A binder for this site on a Paenibacillus porin faces a mixed chemical problem: the target's strands and loops present backbone groups that need hydrogen-bond partners, aromatic rings that favor burial, and acidic side chains that are costly to remove from water. Every structure and binding outcome described here is computed, and none is measured.

Target sequence: MVATGAFAASSSTPTTGYGTLTGAISMNYNLGDFYLTTNVQKNNDNAYLTGKVEWQNKLGQTTGTGSAVPSQRGATSLFDFWTFFGGSLPHQAFGTHGVQGGNTHQSAAAFTFTNL

Starting minibinder, 88 residues: DEEEEEEELIEEIRELLMRLARELRRKFGGGVRFRMERDSEDNLLDIRIEFDDRGELITMHINPEIDLPRLQNLADRIRSMIRFVENQ

Predicted complex (target, then binder):
């Protein structure tokens, strides 16, 4: 089994001050929608979260991006949801998940992938 | 209890927003996006809804100082929006 949705669609990395940073993306073919999450275990450092997705066709060409505005500072959870125009679904997606802008702790990033 | 009710209501609000987004796409064909943010104590920090109306991005923000009555009112408002869109 190649890159199950669980592995490719979710990714975690340790951080120096926010606990584990976890990113996840999900495609719902039945409903034609997509969501992204970025989570940290704690945020006592007034950092913000980010989430960005790039959607691609079969040839690996970008067909769209879902760029997230930074969260409010102090957030530990970010959930973004999109519907696709006309119900069309991309072939694959790459997610980038971040925690940054804190007063004392280094930024961190996690990366996700899912395909059809 | 009050905490459990708030968590249930926040989850309901998320589900309602997903329904609204799907109904907007169904009726108008445009893409819809929303975001929800929470802090470490599960307080709802921000909700933003964006949709394309003839190339103009419309964004709505919701007050981060939300208690149980305001969460119930928000859920009712979203239900009303869903009914309005359904009747278009």
């Amino acid at each position: 089994m190649v890159a199950t949705g669980a592995f490719a669609a979710s990714s975690s990395t340790p951080t120096t001050g926010y606990g584990t940073l976890t990113g996840a993306i999900s495609m719902n073919y039945n409903l034609g929608d997509f969501y992204l999450t970025t989570n940290v275990q704690k945020n006592n450092d007034n950092a913000y979260l980010t989430g960005k997705v790039e959607w691609q066709n079969k040839l690996g060409q970008t067909t769209g991006t879902g760029s997230a505005v930074p969260s409010q500072r102090g957030a530990t959870s970010l959930f973004d949801f999109w519907t696709f125009f006309g119900g069309s679904l991309p072939h694959q997606a790459f997610g980038t998940h971040g925690v940054q802008g804190g007063n004392t702790h280094q930024s961190a990033a996690a990366f996700t992938f899912t395909n059809l | 209890d009050e905490e459990e009710e708030e968590e249930e209501l926040i989850e309901e609000i998320r589900e309602l927003l997903m329904r609204l987004a799907r109904e907007l796409r169904r009726k108008f064909g445009g893409g819809v996006r929303f975001r929800m943010e929470r802090d470490s104590e599960d307080n709802l920090l921000d909700i933003r809804i964006e949709f394309d109306d003839r190339g103009e991005l419309i964004t709505m923000h919701i007050n981060p100082e939300i208690d149980l009555p305001r969460l119930q009112n928000l859920a009712d408002r979203i239900r009303s929006m869903i009914r309005f869109v359904e009747n278009q």

Initially, the binder's first strand pairs with the target backbone between T76 and T83, while its first helix lies over target F79 and F81. Each trial modifies the working design, meaning the best design so far.

## Trial 1: E37V+R38V+R48T

The strand substitutions E37V+R38V+R48T give a far poorer predicted binder. In the starting design, binder E37 rests against target S71 and hydrogen-bonds to the Q72 backbone, binder R38 pairs with target T76 and S77, and binder R48 grazes target V69 and Q72. The variant cannot be placed reliably, so the loss cannot be traced to any one substitution.

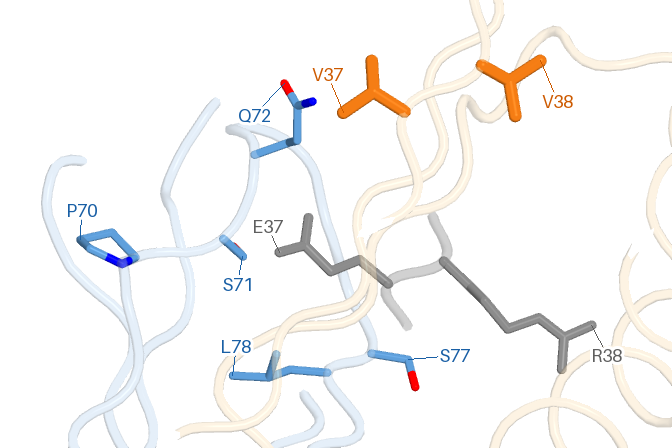
E37V and R38V, overlaid on the earlier pose, with old side chains gray, new ones orange, and target residues including S71, Q72 and S77 blue. The close-ups each come from a single predicted structure, whose polar contacts are dashed; only those that persist from model to model count as bonds in the text.

## Trial 2: M18I+R22F+F34I

M18I+R22F+F34I is predicted to bind far worse. Binder M18, on the first helix, and F34, on the first strand, normally meet target F81, while binder R22 forms a salt bridge with target D33. No dependable pose emerges. Losing the charge or reshaping the hydrophobic cluster with branched isoleucines could each be responsible.

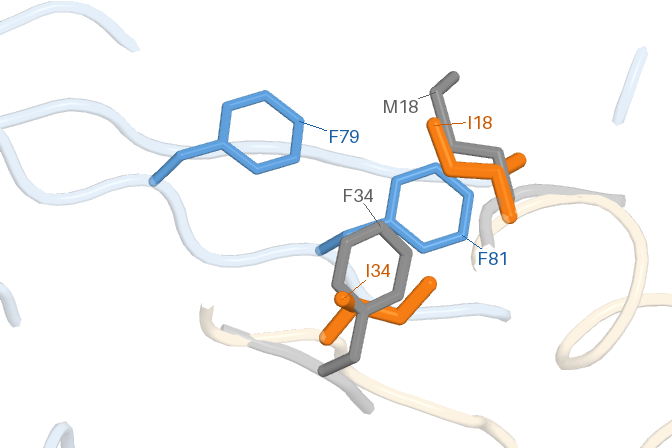
F34I and M18I, overlaid on the earlier pose beside target F79 and F81.

## Trial 3: M18L+F34Y

With M18L+F34Y, the design is less likely to bind, by the model. Both substitutions are conservative, yet the packing against target F79 and F81 gives way to an uncertain pose. The cluster may be sensitive to leucine's branching, tyrosine's added hydroxyl, or both.

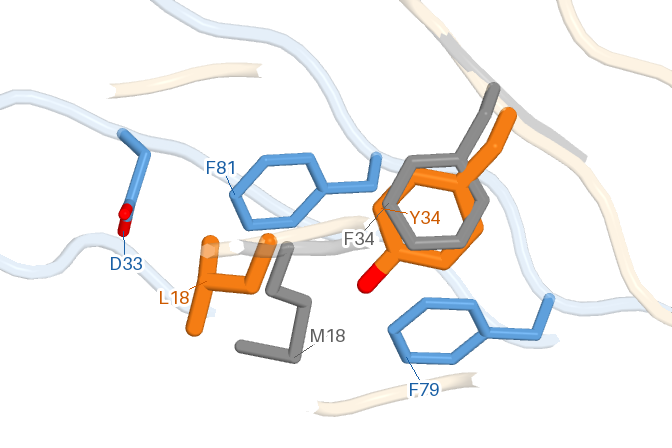
F34Y and M18L, overlaid on the earlier pose near target D33, F79 and F81.

## Trial 4: N73R

N73R yields a better predicted binder and is carried forward. This position in the binder's second helix makes no persistent target contact as either asparagine or arginine, so contacts do not explain the gain. Arginine's greater helix propensity may help the binder's own fold.

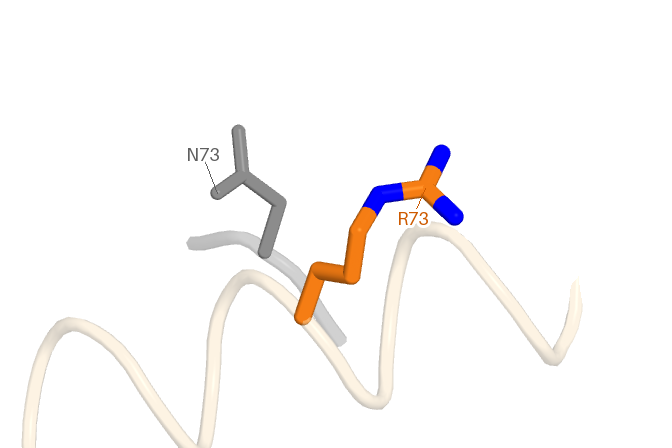
N73R, with no target residue near enough to be drawn.

## Trial 5: R33Q+F34Q

R33Q+F34Q is predicted to destabilize the complex greatly. On the working design's first strand, R33 lies against target W82 and forms a salt bridge with D80, while binder F34 contacts target F79 and F81. Glutamines supply neither the charge nor the ring, which may be why the variant finds no reliable placement.

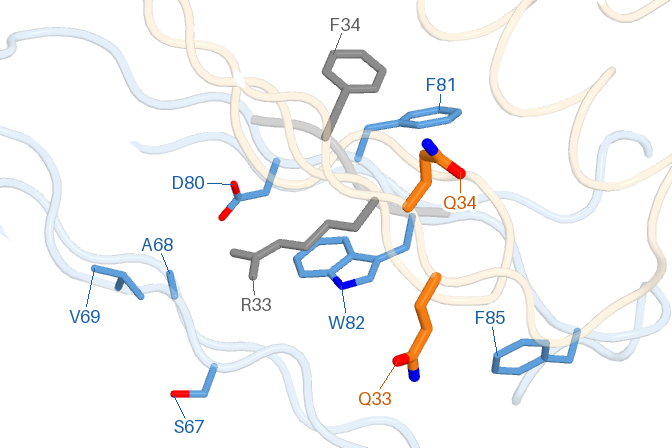
R33Q and F34Q, overlaid on the earlier pose near target D80, F81 and W82.

## Trial 6: R14W+R22V+S40H

R14W+R22V+S40H makes a much poorer predicted binder. Beforehand, the binder's helical R14 leans on target F79, its R22 pairs with target D33, and its loop residue S40 only skims target N43, G74 and T76. The new pose is uncertain. As in trial 2, the R22 charge is removed, but neither trial isolates its contribution.

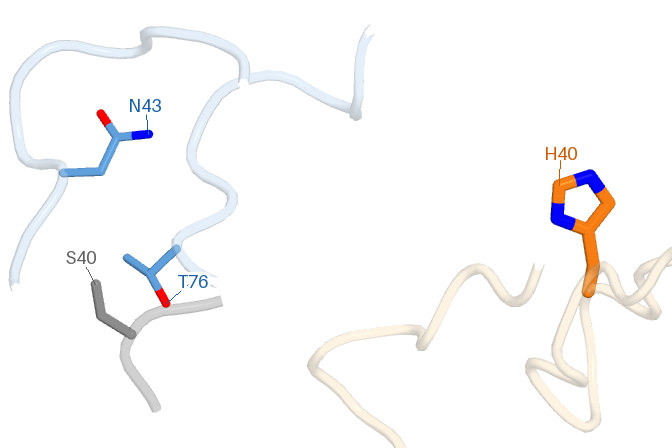
S40H, overlaid on the earlier pose beside target N43 and T76.

## Trial 7: V32G

V32G is predicted to bind worse. Binder V32, in the first strand, hydrogen-bonds through its backbone to target T83, whereas the variant has no well-defined pose. Glycine retains those backbone groups, so the loss suggests that valine's side chain helps hold the strand in a shape suited to pairing.

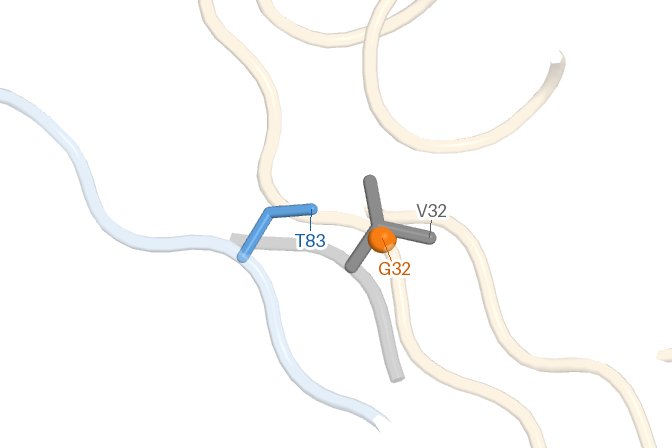
V32G beside target T83.

## Trial 8: R25K+R38V+D52P

R25K+R38V+D52P is predicted to stabilize the complex, and all three substitutions enter the working design. On the binder's first helix, K25 still lies against target T83, but bonds to the backbone of target G32 and F84 instead of L31 and G32. Binder V38 preserves strand pairing and adds a backbone hydrogen bond to target T76 and packing against S77. Binder P52, in a loop, has no lasting target contact.

Elsewhere, binder S40 gains a hydrogen bond to target T76 as binder D39 loses its own, and binder L45 leaves target A75. Valine's preference for strands may help, although no substitution can be credited individually.

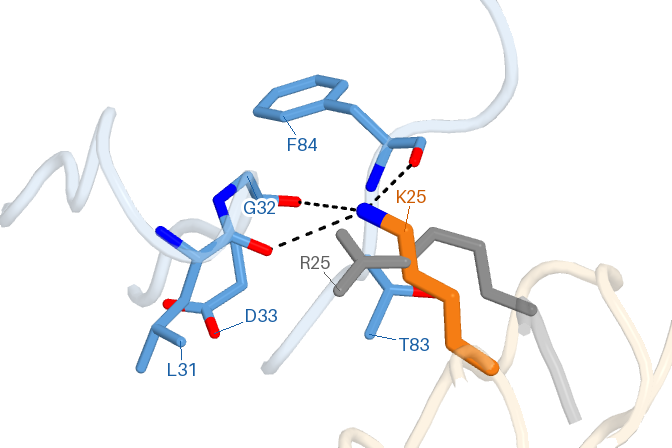
R25K among target L31, G32, T83 and F84.

## Trial 9: R33K+E37V+D39S

R33K+E37V+D39S is more likely to bind, by the model, and becomes the working design. Along the binder's first strand, K33 keeps the contact with target W82. Binder V37 sits against target S71 and Q72, giving up glutamate's contact with L78 and hydrogen bond to the Q72 backbone. Binder position 39 remains peripheral, and S40 loses its recently gained hydrogen bond.

Removing carboxylates may make this stretch easier to bury. Both valines from trial 1 are now accepted, so that earlier loss probably involves R48T or the different sequence background.

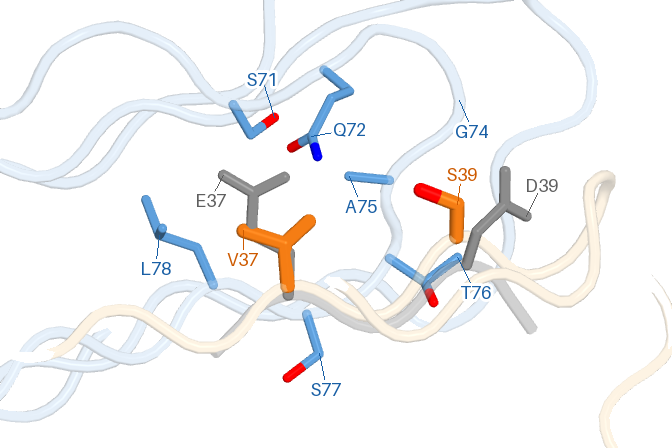
E37V and D39S near target S71, Q72, A75 and T76.

## Trial 10: M18Y

M18Y is predicted to bind much worse. The binder's helical M18 nestles against target F79 and F81, and with tyrosine no trustworthy pose remains. Together with the leucine and isoleucine variants, which carry other substitutions too, this suggests that the space suits a flexible, unbranched hydrophobic chain.

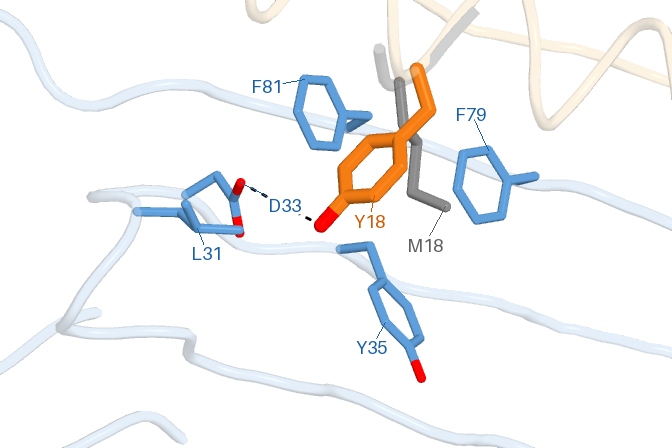
M18Y near target D33, Y35, F79 and F81.

## Trial 11: V37D

V37D produces a far poorer predicted binder. The aspartate touches target S71 and L78 and hydrogen-bonds to Q72. Binder R35 gains a bond to the target P70 backbone and binder S39 meets target Q72, while binder V38 loses a backbone hydrogen bond to target T76. The added contacts do not explain the outcome. Aspartate's low strand propensity and the cost of partly burying its charge may outweigh them.

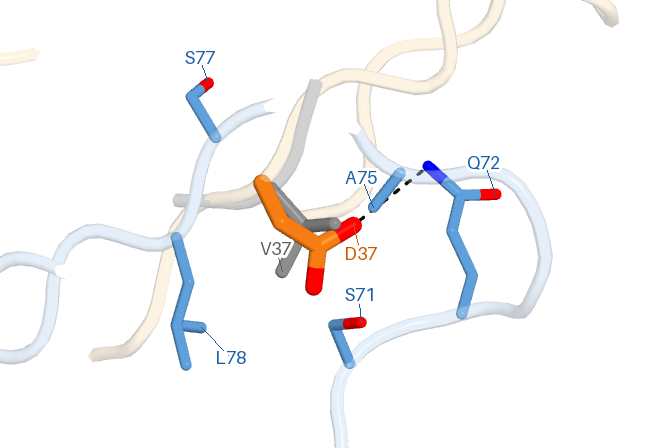
V37D beside target S71, Q72 and L78.

## Trial 12: V37F

V37F is much less likely to bind, by the model. Binder V37 fits against target S71 and Q72, but the phenylalanine variant has no settled position. Hydrophobicity alone appears insufficient here, and the ring is probably too large for the space beside this target loop.

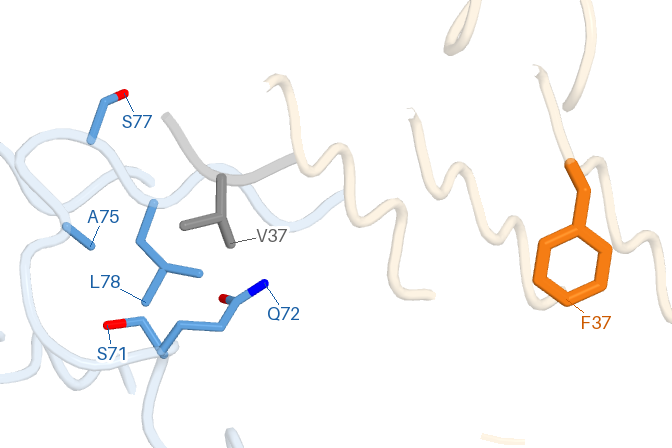
V37F, overlaid on the earlier pose near target S71, Q72 and A75.

## Trial 13: V32Q

V32Q is predicted to destabilize the complex severely. Binder V32 pairs with target T83, and with glutamine the arrangement becomes uncertain. Since both glycine and a longer polar residue fare worse, the position seems to favor a compact, hydrophobic, strand-forming side chain, even though its hydrogen bonds come from the backbone.

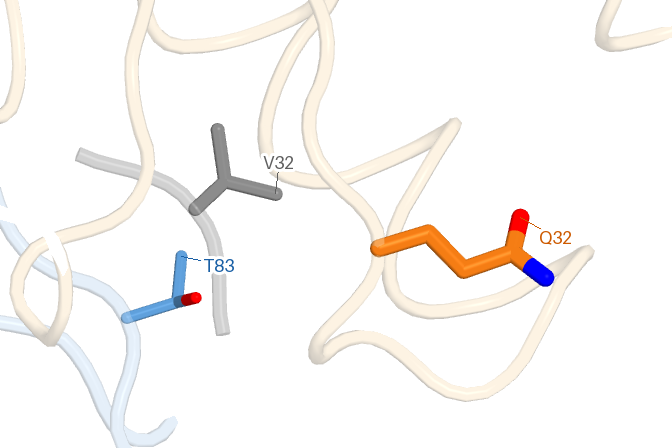
V32Q, overlaid on the earlier pose beside target T83.

## Trial 14: A21L+R35W+E41K

A21L+R35W+E41K is predicted to bind far worse. In the working design, helical A21 abuts target F81, and loop residue E41 brushes target N44. Binder R35 reaches across target V69, L78 and D80, bonding to the V69 backbone and forming a salt bridge with D80. Without a credible new pose, crowding by leucine and loss of arginine's polar contacts both remain plausible causes.

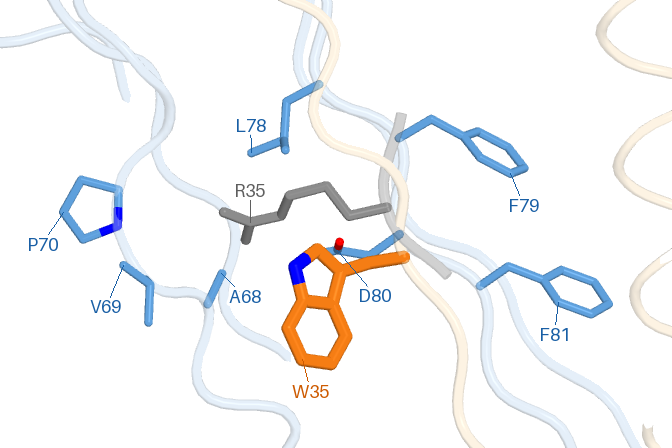
R35W, overlaid on the earlier pose near target V69, L78 and D80.

## Trial 15: R14A+G29A

R14A+G29A leaves a much poorer predicted binder. Binder R14 lies on target F79, and binder G29 only approaches target F85. The variant cannot be positioned with confidence. Alanine might uncover the target ring in the first case or restrict the binder's loop in the second.

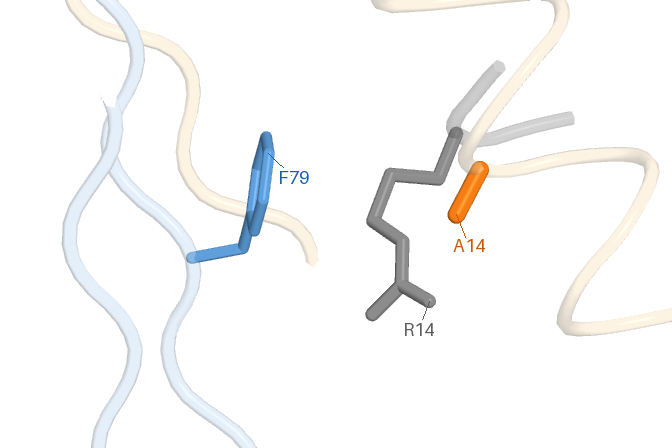
R14A, overlaid on the earlier pose beside target F79.

## Trial 16: K25R+P64I

K25R+P64I is predicted to bind better and is retained. The restored binder R25 lies against target F84 as well as T83, keeping the bond to the F84 backbone but not that to G32. Binder R35 gains a hydrogen bond to the target P70 backbone, and binder S40 bonds to target T76. Position 64, in the binder's third strand, has no consistent target contact before or after. Replacing proline may regularize that strand, but the two effects cannot be separated.

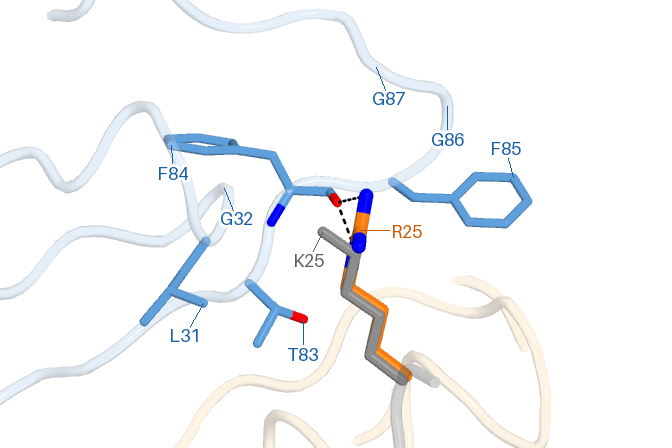
K25R near target G32, T83 and F84.

## The resulting design

The best design overall carries R33K+E37V+R38V+D39S+D52P+P64I+N73R. It is a far better predicted binder than the starting design, and its interface is modelled with confidence.

Final sequence: DEEEEEEELIEEIRELLMRLARELRRKFGGGVKFRMVVSSEDNLLDIRIEFPDRGELITMHINIEIDLPRLQRLADRIRSMIRFVENQ

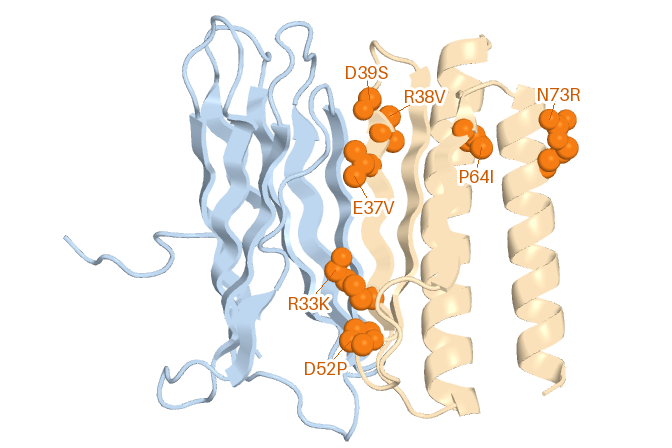
The final complex, with the target pale blue, the binder pale orange, and side chains that differ from the start as orange spheres.

The predictions favor a binder strand whose positions 32, 34, 36 and 38 pair with the target backbone from T83 to T76, with compact valines at 32 and 37 and another accepted at 38. Target F79 and F81 are covered by the binder's aromatic F34, flexible M18, small A21 and long R14. Around this core, binder R22 complements target D33, binder K33 and R35 complement target D80, and binder R25 meets target T83 and F84. Away from the interface, residues suited to their secondary structure may also help.

The clearest choices to avoid, each tested alone, are tyrosine at binder position 18, glycine or glutamine at 32, and aspartate or phenylalanine at 37. The predictions also disfavor the replacements tried for binder R14, A21, R22, F34 and R35, although that evidence comes only from combined substitutions.